Client: The target is a PqqD family protein from Candidatus Portnoybacteria: MEKLNSIYRKNPTVVTKKIGDRIIIVPTQQQTNDFESVFSLNDMAAGIWVMIDGQTPLSTIKERIFQTFDVAPKQAHKDLTDFVLRLKGLNMILLC

The starting nanobody is: EVQLVESGGGLVQAGGSLRLSCVASGITVEDAMIAWYRQPPGNERDWVATIFRSSRRYADSVKGRFTVSRDNAKNTLYLQMNSLEPEDTATYYCWDRRNKIWGQGTLVTVSS

This is the structural model for those sequences.
Amino acid sequence: MEKLNSIYRKNPTVVTKKIGDRIIIVPTQQQTNDFESVFSLNDMAAGIWVMIDGQTPLSTIKERIFQTFDVAPKQAHKDLTDFVLRLKGLNMILLC
Amino acid sequence: EVQLVESGGGLVQAGGSLRLSCVASGITVEDAMIAWYRQPPGNERDWVATIFRSSRRYADSVKGRFTVSRDNAKNTLYLQMNSLEPEDTATYYCWDRRNKIWGQGTLVTVSS
Repeated sequence: MEKLNSIYRKNPTVVTKKIGDRIIIVPTQQQTNDFESVFSLNDMAAGIWVMIDGQTPLSTIKERIFQTFDVAPKQAHKDLTDFVLRLKGLNMILLC
Repeated sequence: EVQLVESGGGLVQAGGSLRLSCVASGITVEDAMIAWYRQPPGNERDWVATIFRSSRRYADSVKGRFTVSRDNAKNTLYLQMNSLEPEDTATYYCWDRRNKIWGQGTLVTVSS
């Protein structure tokens, strides 16, 4: 379970690229447990990815989701926590 | 170096319109997450609107009256303010979420 006061940073082993209108995350090195395909981000995910900066708690990111996208607060919470769990499982973010 | 410069503020009568500009340098507005905030005299800054990619969001107090837009060729964001009311009087700022940079602000005064 993700605590909303947690702060995450991007794993330095991944890079963010823009190809046309697509934002993707690409691993730059292999690990035995890591998923190696590119990870394409929709607009909500891209927005969350921008806000994961090693300084912003998840509670603040959730508020910014509500101010950025047309979603209800409970849906913003669910979308954020689901995405954070996915990024953790793919080793794309690190707890600070 | 990232900079945001607001302009277009002034004195306007209630019911009138103004268009604010936020000119960016050091970033590409097409890719940016930028929000408009306002600070009424003697108060804290309040969120007004956000633009990011295809998404545009507005505070309840300005919905239907304000529109945020982007001109990528001029690297500029706009806030079109219609049906202005005296409570819209504030210094308006744009804010870049990624770089955590504020503009210097532009004052809007709405008279009765």

Consultant: All structures and binding effects here are model predictions, so experiments might show something different.

Client: Numbering sequentially along each chain, what does p.Arg98Val in the binder's CDR3 do?

Consultant: It is predicted to be helpful, and this variant becomes the current lead. Both side chains rest against target Val50, but valine probably suits that nonpolar neighbour better. Binder Arg97 also gains contact with target Gln67.

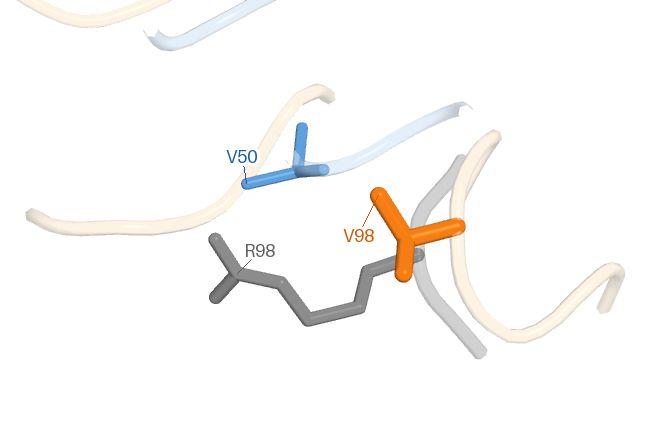
The p.Arg98Val change beside target Val50, with the old side chain gray, the new one orange and the target blue. These views use one predicted model apiece and draw its polar contacts as dashes; only those that persist from model to model count as bonds in the text.

Client: What about p.Arg57Tyr in CDR2?

Consultant: That is predicted to be harmful. Arginine hydrogen-bonds to the backbone of target Phe66 and Phe69. Tyrosine lies along the same stretch without those bonds, which suggests that surface contact cannot replace them.

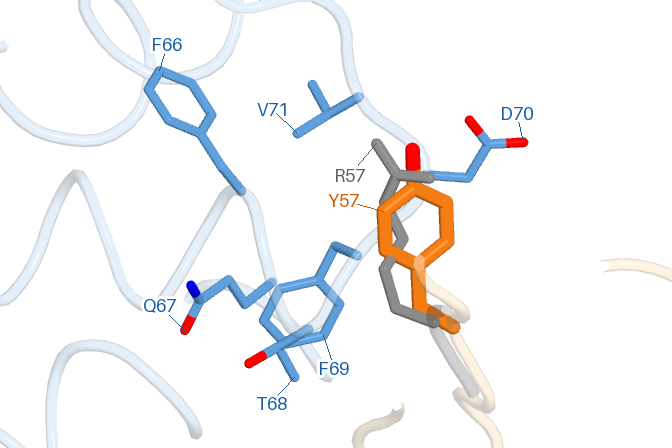
The p.Arg57Tyr change along target Phe66 to Val71.

Client: And p.Arg57Phe?

Consultant: It is predicted to be very harmful, so Arg57 stays. No reliable bound arrangement emerges, though phenylalanine's side chain clearly cannot donate arginine's hydrogen bonds.

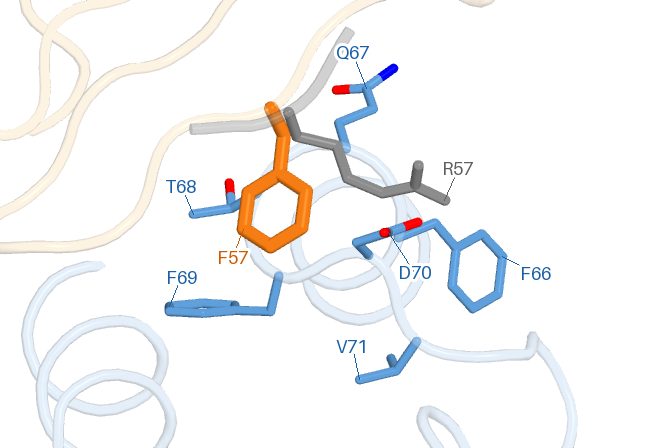
The p.Arg57Phe change along target Phe66 to Val71.

Client: How does p.Arg97Tyr in CDR3 fare?

Consultant: This change is predicted to be helpful and joins Val98 in the current lead. Tyrosine still touches target Arg64 and hydrogen-bonds to target Gln67. The likely benefit is removing a positive charge from beside the positive Arg64.

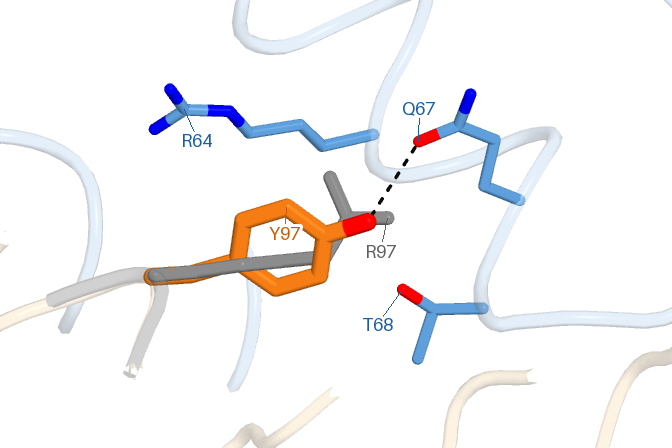
The p.Arg97Tyr change near target Arg64, Gln67 and Thr68.

Client: What happens with p.Lys100Leu in the same loop?

Consultant: A very harmful effect is predicted. Lysine forms a salt bridge with target Asp53 and a hydrogen bond with target Thr56, which apparently outweigh its closeness to target Arg64. Leucine can make neither, and the variant cannot be placed on the target with confidence.

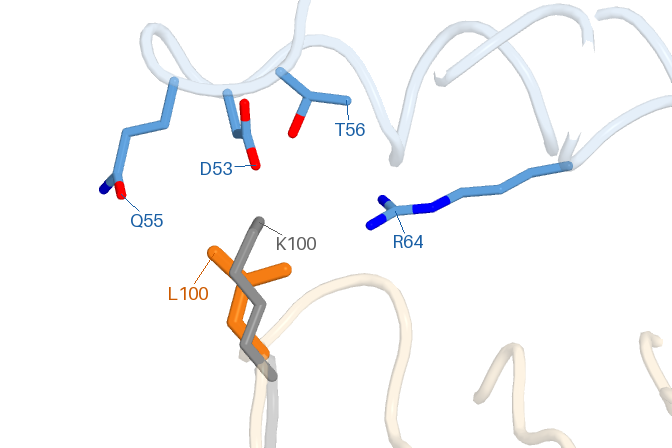
The p.Lys100Leu change near target Asp53, Gln55, Thr56 and Arg64.

Client: And p.Arg56Ser in CDR2?

Consultant: It is predicted to be harmless but no improvement, so it is not kept. Either residue only grazes target Thr68, while binder Arg57 shifts some packing from target Phe69 to Phe66.

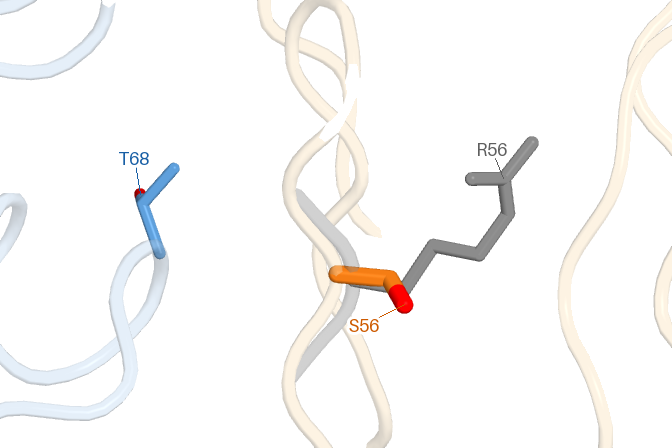
The p.Arg56Ser change beside target Thr68.

Client: What does p.Val98Asp do in CDR3?

Consultant: That one is predicted to be very harmful. Aspartate still meets target Val50, but binder Tyr97 loses its hydrogen bond to target Gln67. Since valine beats both arginine and aspartate, this spot seems to disfavor charge of either sign.

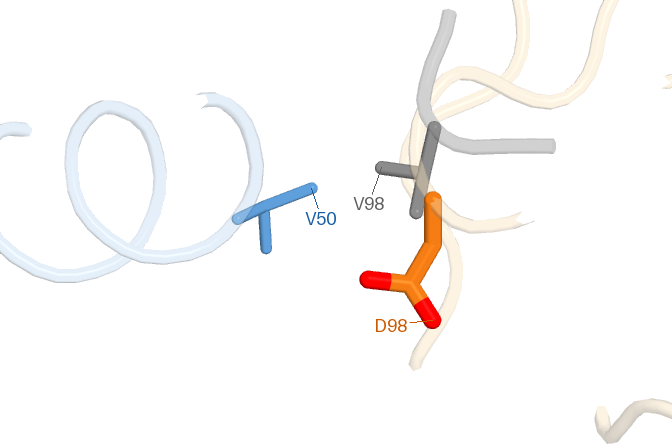
The p.Val98Asp change beside target Val50.

Client: How about p.Asp31Ser in CDR1?

Consultant: The prediction is that it is harmful. Aspartate forms a salt bridge with target Lys18, whereas the short, neutral serine finds no lasting partner. The lost charge pair probably explains the cost.

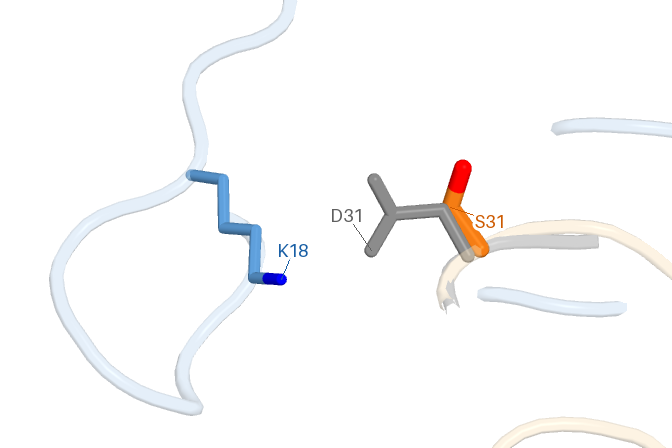
The p.Asp31Ser change beside target Lys18.

Client: And p.Phe52Leu in CDR2?

Consultant: It is predicted to be very harmful. The ring sits against Ala46 and Gly47 on a target helix and also reaches target Thr68 and Phe69. Leucine yields no dependable complex, perhaps because spanning that surface takes a broad, flat side chain.

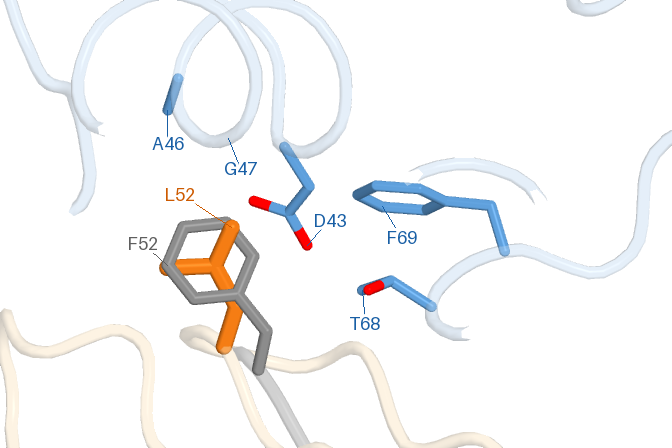
The p.Phe52Leu change near target Ala46, Gly47, Thr68 and Phe69.

Client: What comes of p.Met33Leu in CDR1?

Consultant: This variant is predicted to be harmful. Methionine lies against target Gly47 and Met51, while leucine keeps Met51 but trades Gly47 for target Thr68. The flexible, unbranched chain may follow the helix better.

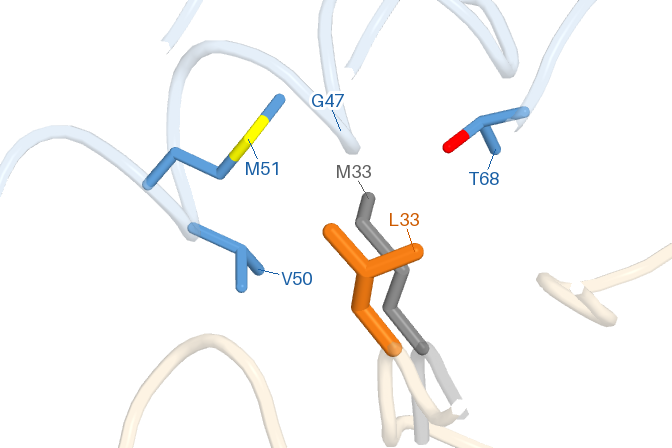
The p.Met33Leu change near target Gly47, Met51 and Thr68.

Client: What about p.Arg53His in CDR2?

Consultant: A harmful result is predicted. Arginine forms a salt bridge with target Asp43, touches target Ile23 and hydrogen-bonds to the backbone of target Asp21. Histidine, shorter and mostly neutral, only touches and hydrogen-bonds to Asp43, and binder Ser54 loses its bond to that residue. Both reach and charge seem to matter.

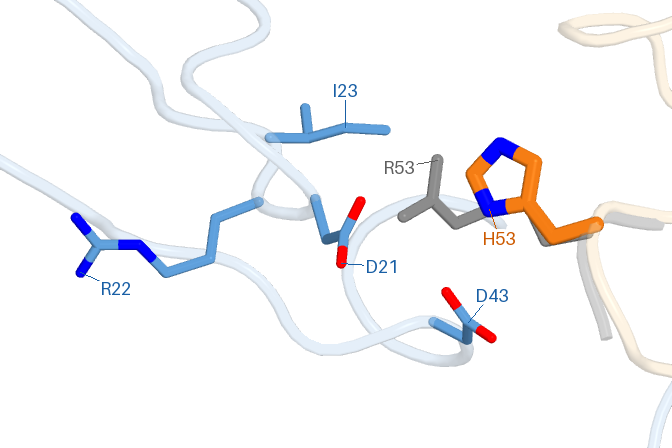
The p.Arg53His change near target Asp21, Ile23 and Asp43.

Client: And next door, p.Ser54Tyr?

Consultant: It is predicted to be harmless, leaving the current lead as it is. A hydrogen bond to target Asp43 gives way to a hydrogen bond and packing with target Asp21, apparently an even trade.

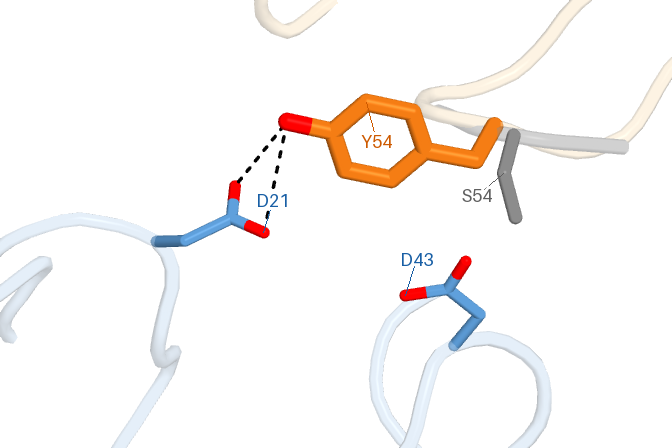
The p.Ser54Tyr change near target Asp21 and Asp43.

Client: How does p.Trp95Gln in CDR3 fare?

Consultant: It is predicted to be very helpful, and the current lead now carries Gln95, Tyr97 and Val98. Tryptophan only brushes target Arg64 and glutamine has no persistent target contact, so the contacts do not explain this large gain.

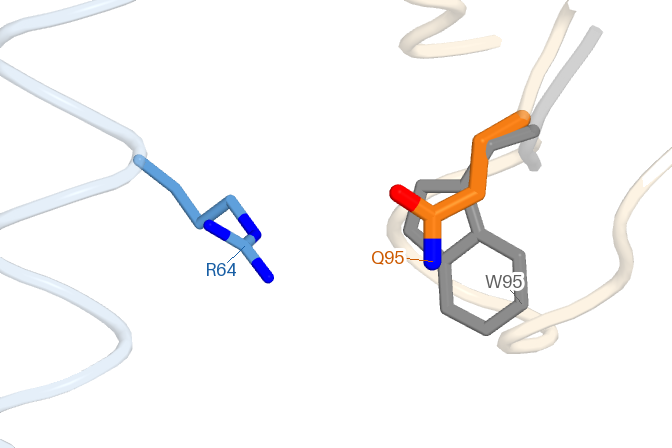
The p.Trp95Gln change beside target Arg64.

Client: What does p.Tyr97Asp do in that loop?

Consultant: That is predicted to be very harmful. Aspartate gains a salt bridge with target Arg64, and binder Phe52 gains contact with target Val50. However, target Gln67 loses its hydrogen bonds from both position 97 and the binder's framework Tyr37. Matching the charge seems not to repay losing the ring and those bonds.

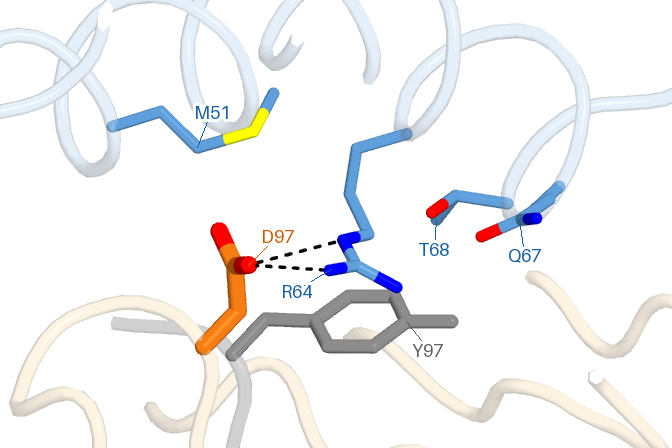
The p.Tyr97Asp change near target Met51, Arg64 and Gln67.

Client: And p.Ser54Lys in CDR2?

Consultant: Harmless is the prediction, with no gain to carry forward. A salt bridge with target Asp21 replaces serine's hydrogen bond to target Asp43. As with tyrosine, either aspartate seems an adequate partner.

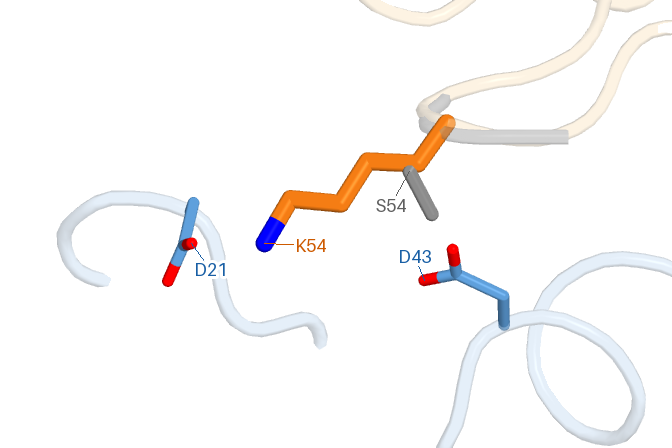
The p.Ser54Lys change near target Asp21 and Asp43.

Client: What about p.Arg57Trp?

Consultant: It is predicted to be very harmful. The variant has no trustworthy placement on the target. The bulky ring presumably cannot reproduce arginine's bonds to the backbone of target Phe66 and Phe69.

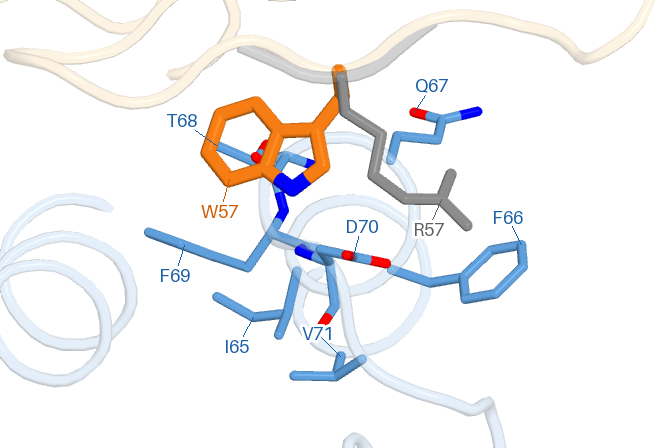
The p.Arg57Trp variant laid onto the earlier design's pose, along target Ile65 to Val71.

Client: How does p.Arg57Phe do on the current lead?

Consultant: Again it is predicted to be very harmful. This time the ring lies along target Gln67 to Asp70, and binder Ser55 gains a hydrogen bond to the backbone of target Thr68. Arginine's own backbone bonds are gone, the likely weakness of all the aromatic replacements.

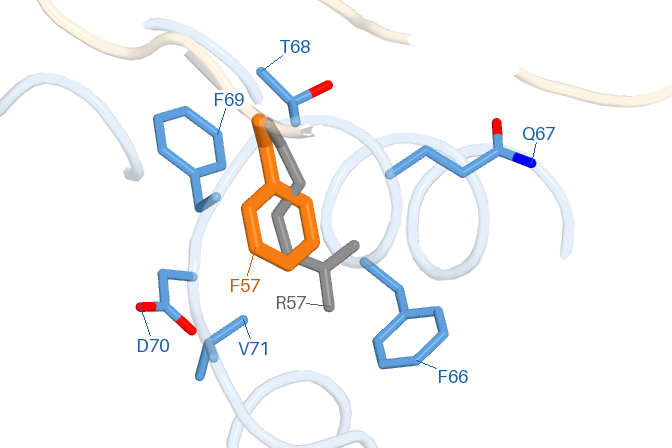
The p.Arg57Phe change beside target Phe66 to Val71.

Client: And its neighbour, p.Arg56Tyr?

Consultant: This is predicted to be harmless, without displacing the current lead. Like arginine, tyrosine hardly reaches target Thr68. Binder Tyr37 loses its bond to target Gln67 and binder Arg57 its packing against target Phe69, so those contacts appear dispensable here.

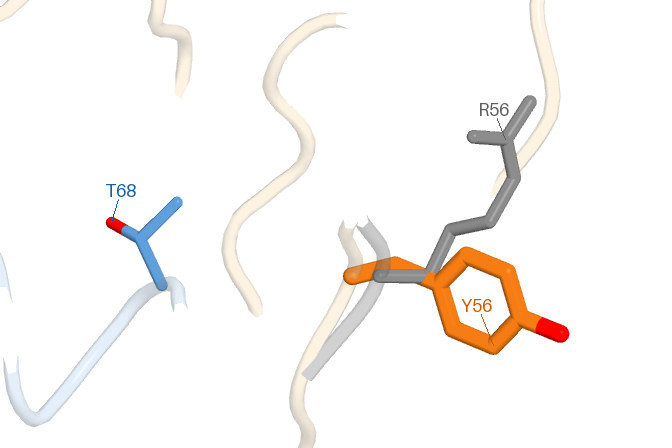
The p.Arg56Tyr change beside target Thr68.

Client: What happens with p.Thr50Arg in CDR2?

Consultant: A very harmful effect is predicted. Threonine hydrogen-bonds to the backbone of target Gln67 and nestles against target Thr68. Arginine bonds to both residues but brings positive charge near target Arg64. Binder Tyr37 and Tyr97 lose their bonds to Gln67, and binder Arg57 loses its bond to the backbone of target Phe69. Repulsion and crowding probably outweigh the new contacts, which include a salt bridge from Arg57 to target Asp70.

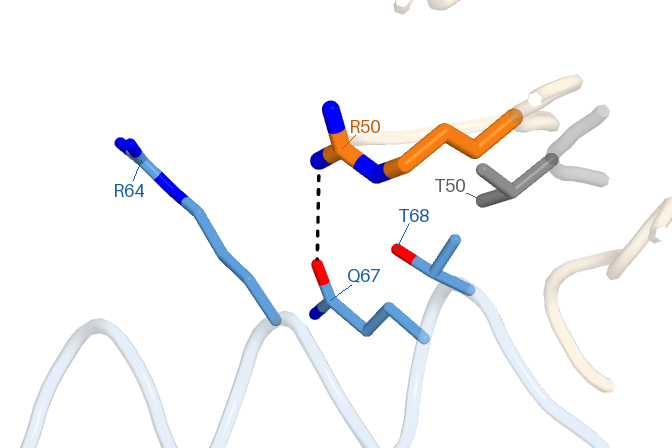
The p.Thr50Arg change near target Arg64, Gln67 and Thr68.

Client: Which design comes out best overall?

Consultant: It is p.Trp95Gln/p.Arg97Tyr/p.Arg98Val, predicted to be far better than the start, with a confidently modelled interface: EVQLVESGGGLVQAGGSLRLSCVASGITVEDAMIAWYRQPPGNERDWVATIFRSSRRYADSVKGRFTVSRDNAKNTLYLQMNSLEPEDTATYYCQDYVNKIWGQGTLVTVSS

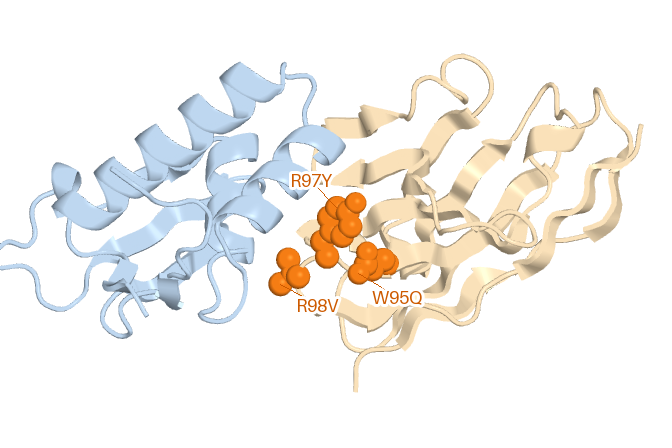
The final complex, with the target pale blue, the binder pale orange and side chains that differ from the start as orange spheres.

Client: So what does this target want from a binder?

Consultant: The predictions favor nonpolar side chains against the target helix running through Ala46 to Met51: the binder's aromatic Phe52, flexible Met33 and small Val98. They also favor hydrogen bonds to the target's Phe66 to Phe69 stretch, from the binder's long Arg57, compact Thr50 and neutral Tyr97. Around these, they favor salt bridges from binder Asp31, Arg53 and Lys100 to target Lys18, Asp43 and Asp53, respectively.

Glutamine is strongly preferred to tryptophan at binder position 95, for unclear reasons, while positions 54 and 56 tolerate the replacements tried. The predictions argue against aromatic rings at 57, leucine at 33 or 52, charge at 97 or 98, arginine at 50, and giving up any of those salt bridges.